# Recognition of a Nostocales PIN domain by a helical minibinder

The surface covered in this study belongs to a PIN domain-containing protein from Nostocales. It is largely helical, with exposed aliphatic and aromatic side chains bordered by polar and charged ones. A 68-residue minibinder of three helices lies against it.

Target sequence: MIRILLDADLILEALMNRREFTEDIRQLLDQVNPSIQMYLTHLGAQKISAYAKCLNGSNIAKMILYWLQEKIGVSQVNPHILQKARSLPLRDFESAVELCCAKYWQLDAIVTHKQEDFILSTNNLWVWSIADLRLRANLENQLQATRFNISHP

Starting binder: DDVFDELEELLEKHSSPSLFKKAMALALEERKEKAGDDGGSGSLSWEEFLDWVRKVIKVFRSLIKKQQ

All structures here are computed, so every effect on binding is a prediction rather than a measurement.

At the start, binder helix 1 meets target Ile60 and Ile64, helix 2 meets target Asn59 and Met63, and helix 3 covers target Met63, Ile64 and Trp67. The binder loop preceding helix 3 reaches target Asp30, Gln31, Trp67 and Lys71. Each candidate carries one or more binder mutations and is compared with the parent, the best design up to that point.

## 1. F4Y

The predicted outcome of F4Y for engagement of the target is essentially no change. In binder helix 1, Phe4 rests against target Ile60 and Ile64. Tyrosine keeps Ile60 but trades Ile64 for Asn56, while binder Glu8 gains hydrogen bonds to target Asn59 and the Ile60 backbone. This partly polar edge seems to accommodate a hydroxyl without rewarding it. The parent stays.

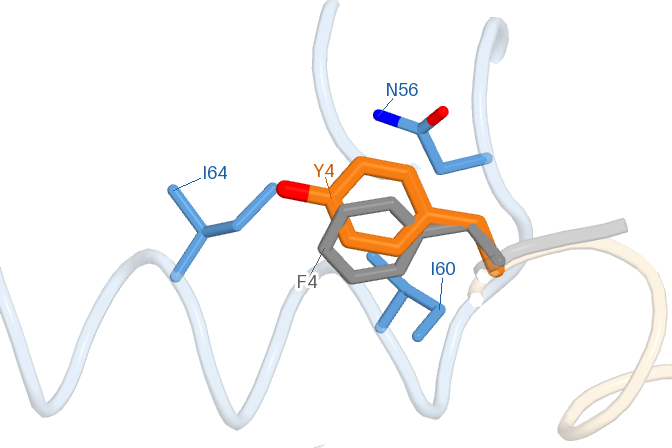
F4Y beside target Asn56, Ile60 and Ile64, with the old side chain gray, the new one orange and target residues blue, as in all close-ups. The close-ups each come from a single predicted structure, whose polar contacts are dashed; some don't hold up in repeat predictions, and the text doesn't count them.

## 2. L44Y

L44Y is a predicted regression from the parent. Binder loop residue 44 hydrogen-bonds through its backbone to target Trp67 and Lys71. Tyrosine preserves those bonds and adds contact with target Trp67 and Glu70. The extra contact brings no benefit, perhaps because a rigid ring fits awkwardly here, and Leu44 is retained.

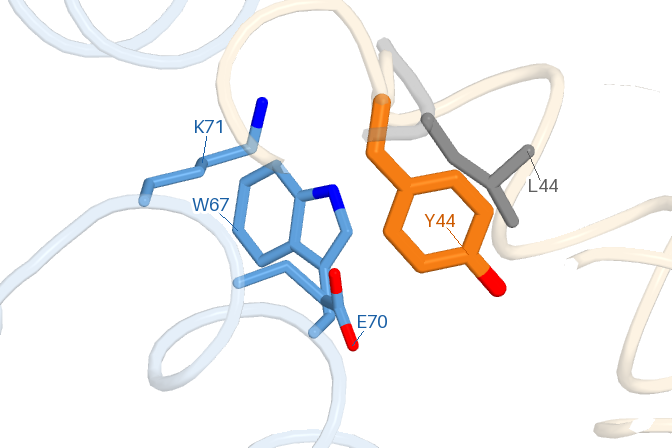
L44Y with target Trp67, Glu70 and Lys71.

## 3. L11M, M24Q, S43N and L44I

Set against the parent, the variant with L11M, M24Q, S43N and L44I is predicted to bind far worse. It cannot be placed reliably on the target. In the parent, binder Leu11 grazes target Asn59 and Ile60, Met24 lies against target Met63, Ser43 hydrogen-bonds to target Gln31 and Lys71, and Leu44 supplies its backbone bonds. Both a nonpolar contact and the bonded loop are altered, so this discarded candidate alone singles out no cause.

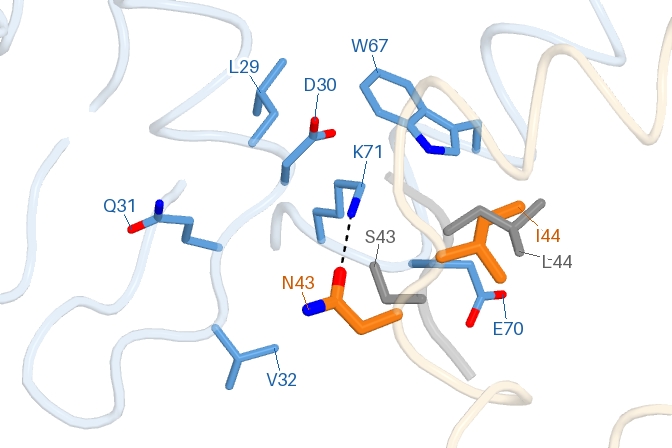
S43N and L44I with target Leu29, Asp30, Gln31, Val32, Trp67, Glu70 and Lys71.

## 4. L44I

With L44I alone, the binder is expected to bind much less tightly. Again no dependable binding mode emerges, so this mutation could by itself account for candidate 3. Isoleucine branches at the β-carbon, next to the main chain, and may hinder the loop conformation that bonds to target Trp67 and Lys71. The parent is kept.

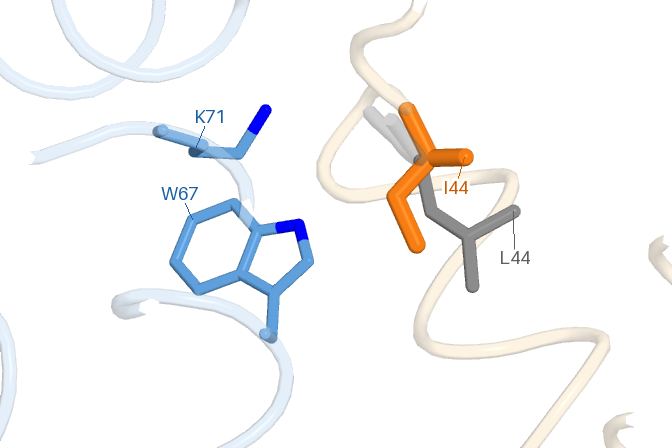
L44I with target Trp67 and Lys71.

## 5. L44M

For L44M, the predicted outcome is improved engagement of the target. Methionine keeps the loop's backbone bonds and also reaches target Tyr66. Elsewhere, binder Asp5 gains a salt bridge to target Arg18, and binder Trp46 meets target Phe21. A flexible, unbranched side chain plausibly settles against the aromatic surface without straining the loop, which would explain its advantage over leucine, isoleucine and tyrosine. This candidate becomes the parent.

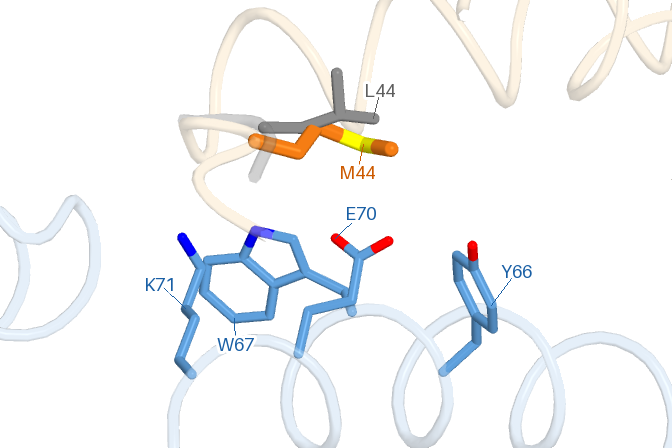
L44M with target Tyr66, Trp67, Glu70 and Lys71.

## 6. D2L, L11E, M44F and F49Y

Together, D2L, L11E, M44F and F49Y give a large predicted regression. No trustworthy complex is obtained. Leucine cannot form the salt bridges of binder Asp2 with target Arg18 and Arg19, and glutamate puts a charge where binder Leu11 meets target Asn59. Binder position 44 receives a rigid ring, while Phe49 gains a hydroxyl where it covers target Met63, Ile64 and Trp67. Any of these could contribute, and none is kept.

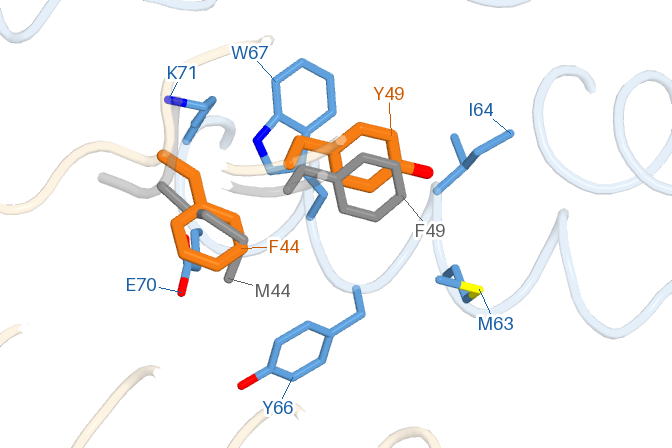
M44F and F49Y with target Met63, Ile64, Tyr66, Trp67, Glu70 and Lys71.

## 7. K32M

The K32M variant is far inferior to the parent in predicted binding. Lys32, in binder helix 2, only brushes target Tyr66. Methionine makes no persistent target contact, and binder Leu11 loses touch with target Asn59. These small differences do not explain so large an effect. Lys32 stays.

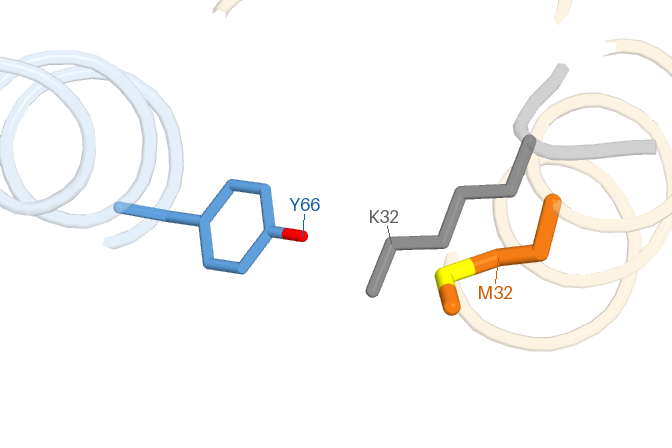
K32M with target Tyr66.

## 8. L11N and M44L

With L11N and M44L, the binder is expected to bind less tightly. Asparagine at binder position 11 stays against target Asn59 and adds a hydrogen bond to it. Leucine at 44 keeps the backbone bonds but touches target Trp67 instead of Tyr66, and the salt bridge from binder Asp5 to target Arg18 disappears. Undoing the favorable L44M is a likely cause, although the effect of Asn11 is not isolated. The parent stands.

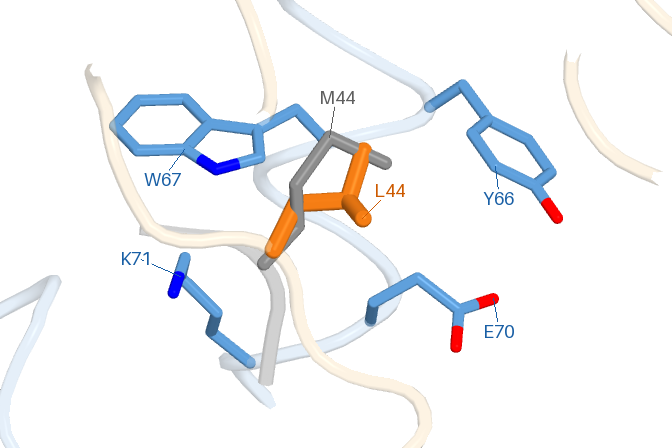
M44L with target Tyr66, Trp67, Glu70 and Lys71.

## 9. F4I, S16Q, D37A and E47D

The predicted outcome of F4I, S16Q, D37A and E47D is an improvement in engagement. Binder Ile4 keeps target Ile60 but gives up the contact Phe4 makes with target Arg18, and the Asp5 salt bridge is lost. Binder Glu8 and Leu11 now also reach Ile60, suggesting that a smaller residue lets helix 1 settle around it. Binder loop positions 16 and 37 have no lasting target contact before or after, and Asp47 in helix 3 just grazes target Arg26. Credit cannot be divided, and all four mutations pass into the new parent.

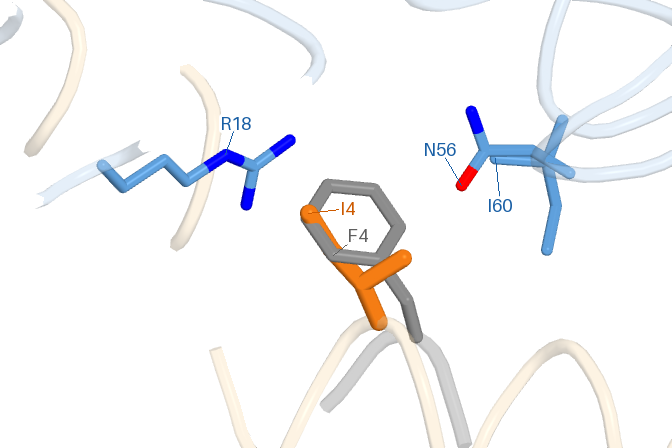
F4I with target Arg18, Asn56 and Ile60.

## 10. D1N, F20Y, S45V and V53Q

The set D1N, F20Y, S45V and V53Q falls far below the parent in predicted binding. Its position on the target is uncertain. Binder Phe20 and Val53 both contact target Met63 in the parent, so their more polar replacements may suit that thioether poorly. Valine also removes the hydroxyl of binder Ser45 beside target Asp30, and asparagine neutralizes binder Asp1 near target Arg18. The set is dropped with its causes unresolved.

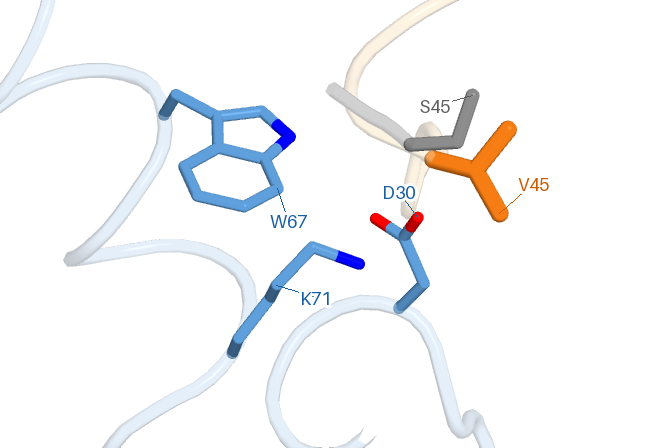
S45V with target Asp30, Trp67 and Lys71.

## 11. L7P, K21V, L28S and S45K

Compared with the parent, the variant carrying L7P, K21V, L28S and S45K is predicted to be greatly inferior. No well-defined complex results. Proline may disrupt binder helix 1 where Leu7 meets target Ile60, and serine removes the bulk that binder Leu28 sets against target Tyr66. Binder Ser45 adjoins target Asp30, whereas Lys21 has no regular target partner. The proline is a natural suspect but is not tested alone. The parent is unchanged.

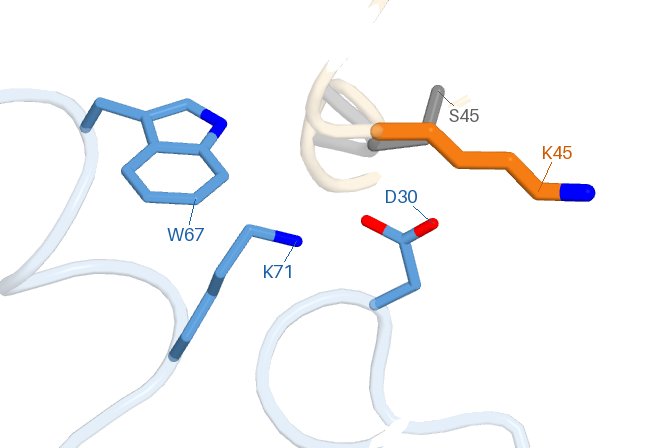
S45K with target Asp30, Trp67 and Lys71.

## 12. D1S, P17Y, F20L and F49Q

With D1S, P17Y, F20L and F49Q, much weaker binding is expected. The candidate lacks a credible docked arrangement and is set aside. In the parent, binder Asp1 and Pro17 make little or no target contact, but Phe20 covers target Asn59 and Met63, and Phe49 spans target Met63, Ile64 and Trp67. Losing both rings, one to a polar amide, probably leaves this hydrophobic patch poorly covered.

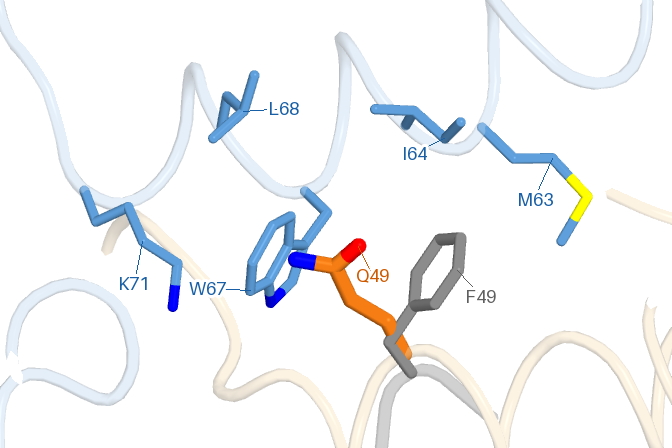
F49Q, overlaid on the parent's pose, with target Met63, Ile64, Trp67, Leu68 and Lys71.

## 13. M24Y, L28M, S45K and W52F

The outcome predicted for M24Y, L28M, S45K and W52F is a loss of engagement. Binder positions 24, 28 and 45 keep their respective target partners, Met63, Tyr66 and Asp30. Binder Phe52 retains Met63 but no longer reaches Tyr66 as tryptophan does, and Met44 loses its side-chain contact with target Trp67. Binder Leu7 gains target Met63 and Ser43 gains target Glu70, but reduced coverage of the aromatic residues may outweigh this. The parent remains.

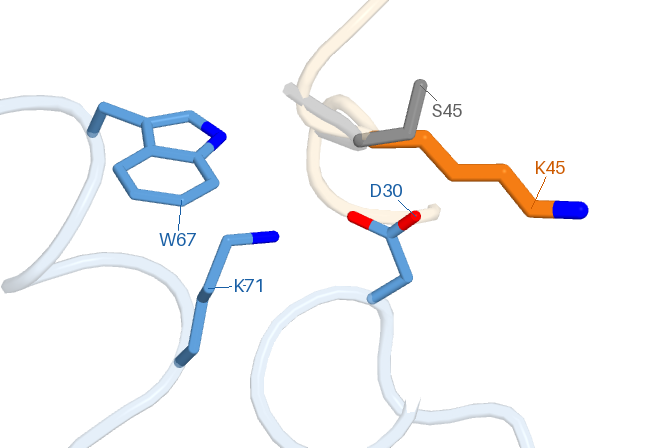
S45K with target Asp30, Trp67 and Lys71.

## 14. E8A and L11D

E8A with L11D is a predicted improvement on the parent. In binder helix 1, Ala8 touches target Asn56 where glutamate meets Ile60. Asp11 also gives up Ile60 and hydrogen-bonds to target Asn59. Binder Leu7 gains target Met63, and the Asp5 salt bridge to target Arg18 returns. Shorter side chains may seat the helix better, with the carboxylate now facing an amide partner. Asn11 also bonds to Asn59 in candidate 8, so such a bond does not guarantee a gain. Both mutations are carried forward.

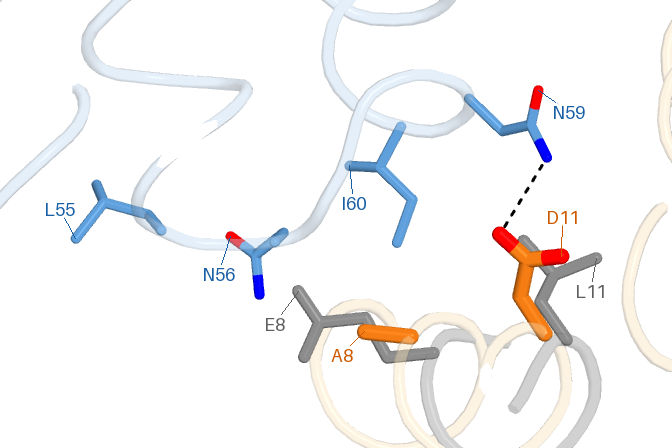
E8A and L11D with target Leu55, Asn56, Asn59 and Ile60.

## 15. G36A

In predicted binding, the G36A variant is about level with the parent. Neither glycine nor alanine at this end of binder helix 2 holds a target contact. The salt bridge from binder Asp5 to target Arg18 lapses at no evident cost, suggesting that it is dispensable. Gly36 is retained.

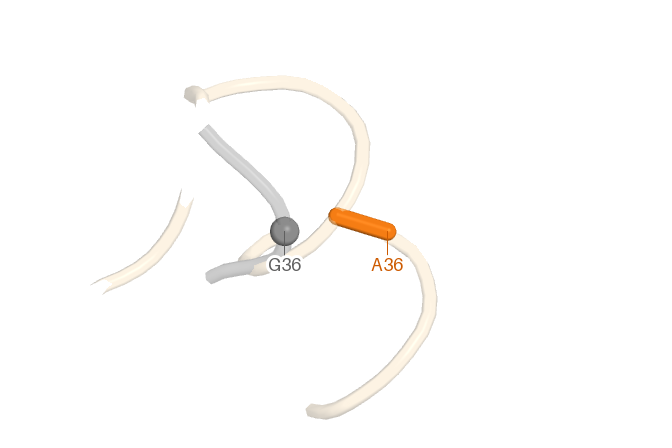
G36A, with no target residue near enough to be drawn.

## 16. I4H, L7A, F20L and M24K

With I4H, L7A, F20L and M24K, the binder is expected to bind far less tightly. Modeling yields no reliable placement. In the parent, binder Leu7, Phe20 and Met24 all touch target Met63. Shrinking two and charging the third plausibly dismantles that nonpolar enclosure. Histidine also replaces binder Ile4 beside target Arg18. The individual costs are unknown, and the parent is kept.

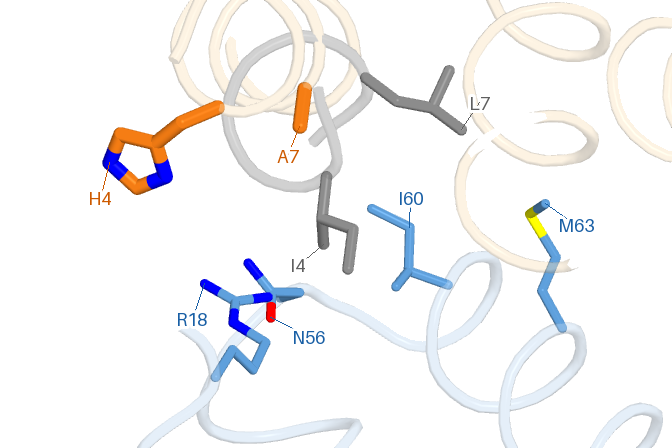
I4H and L7A, overlaid on the parent's pose, with target Arg18, Asn56, Ile60 and Met63.

## 17. S45T

S45T leaves predicted engagement about the same. Threonine keeps both the hydroxyl of serine and its contact with target Asp30. The binder loop thus appears to tolerate β-branching at 45, unlike at neighboring 44. Ser45 stays.

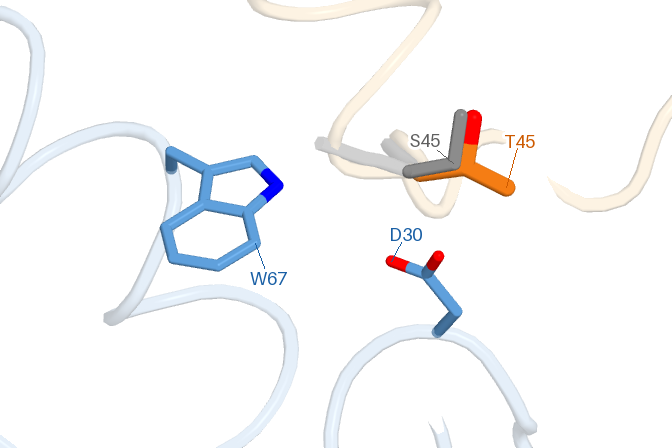
S45T with target Asp30 and Trp67.

## 18. D1T

D1T brings no clear predicted change from the parent. Aspartate and threonine at the binder's N-terminus both only skim target Arg18, so the charge seems to matter little here. The mutation is not adopted.

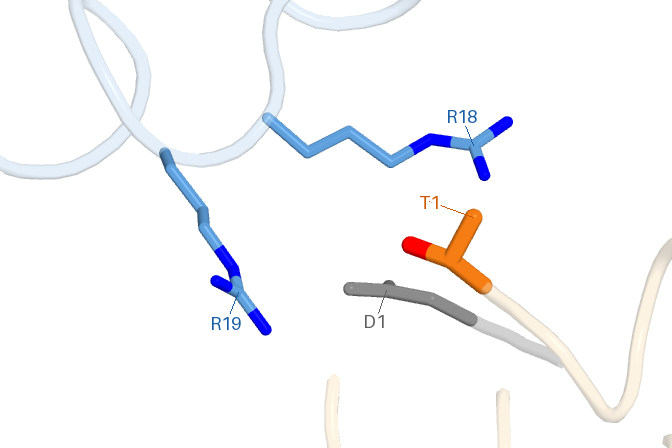
D1T with target Arg18 and Arg19.

## The resulting design

The best design is candidate 14, which carries F4I, E8A, L11D, S16Q, D37A, L44M and E47D. Its modeled interface is well defined, and it is predicted to bind far better than the starting binder.

Final binder: DDVIDELAELDEKHSQPSLFKKAMALALEERKEKAGADGGSGSMSWDEFLDWVRKVIKVFRSLIKKQQ

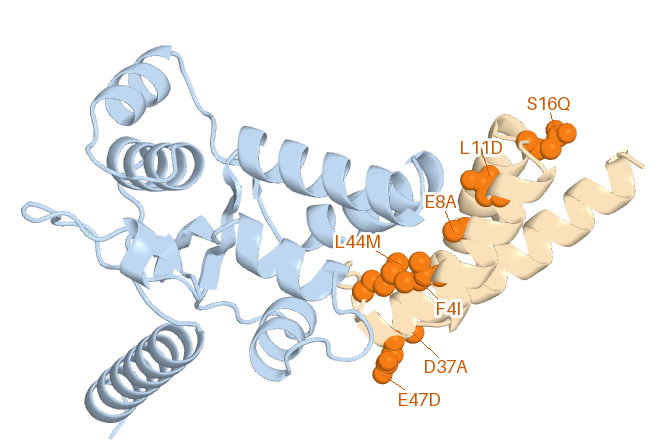
The final complex, with the target pale blue, the binder pale orange and side chains that differ from the start as orange spheres.

## What this target asks of a binder

The predictions favor nonpolar coverage of target Met63 and its neighbors Ile60, Ile64, Tyr66 and Trp67. Binder Leu7, Met24, Leu28 and Val56 supply aliphatic surface, while Phe20, Trp46, Phe49 and Trp52 supply rings. Candidates that shrink this group or make it more polar fare poorly, though always with several mutations at once.

The clearest preference is at binder position 44, where flexible, unbranched methionine accompanies backbone bonds to target Trp67 and Lys71. Beside it, Ser43 bonds to Lys71, and either serine or threonine at 45 suits target Asp30. Along binder helix 1, the predictions favor Ile4 near target Arg18, a small Ala8 at target Asn56 and a hydrogen-bonding Asp11 at target Asn59, each adopted as part of a combination.

They argue against isoleucine or tyrosine at binder position 44 and against methionine in place of Lys32, despite that lysine's slight contact with the target. Added contacts alone, including the intermittent salt bridge from binder Asp5 to target Arg18, are an unreliable guide to predicted binding.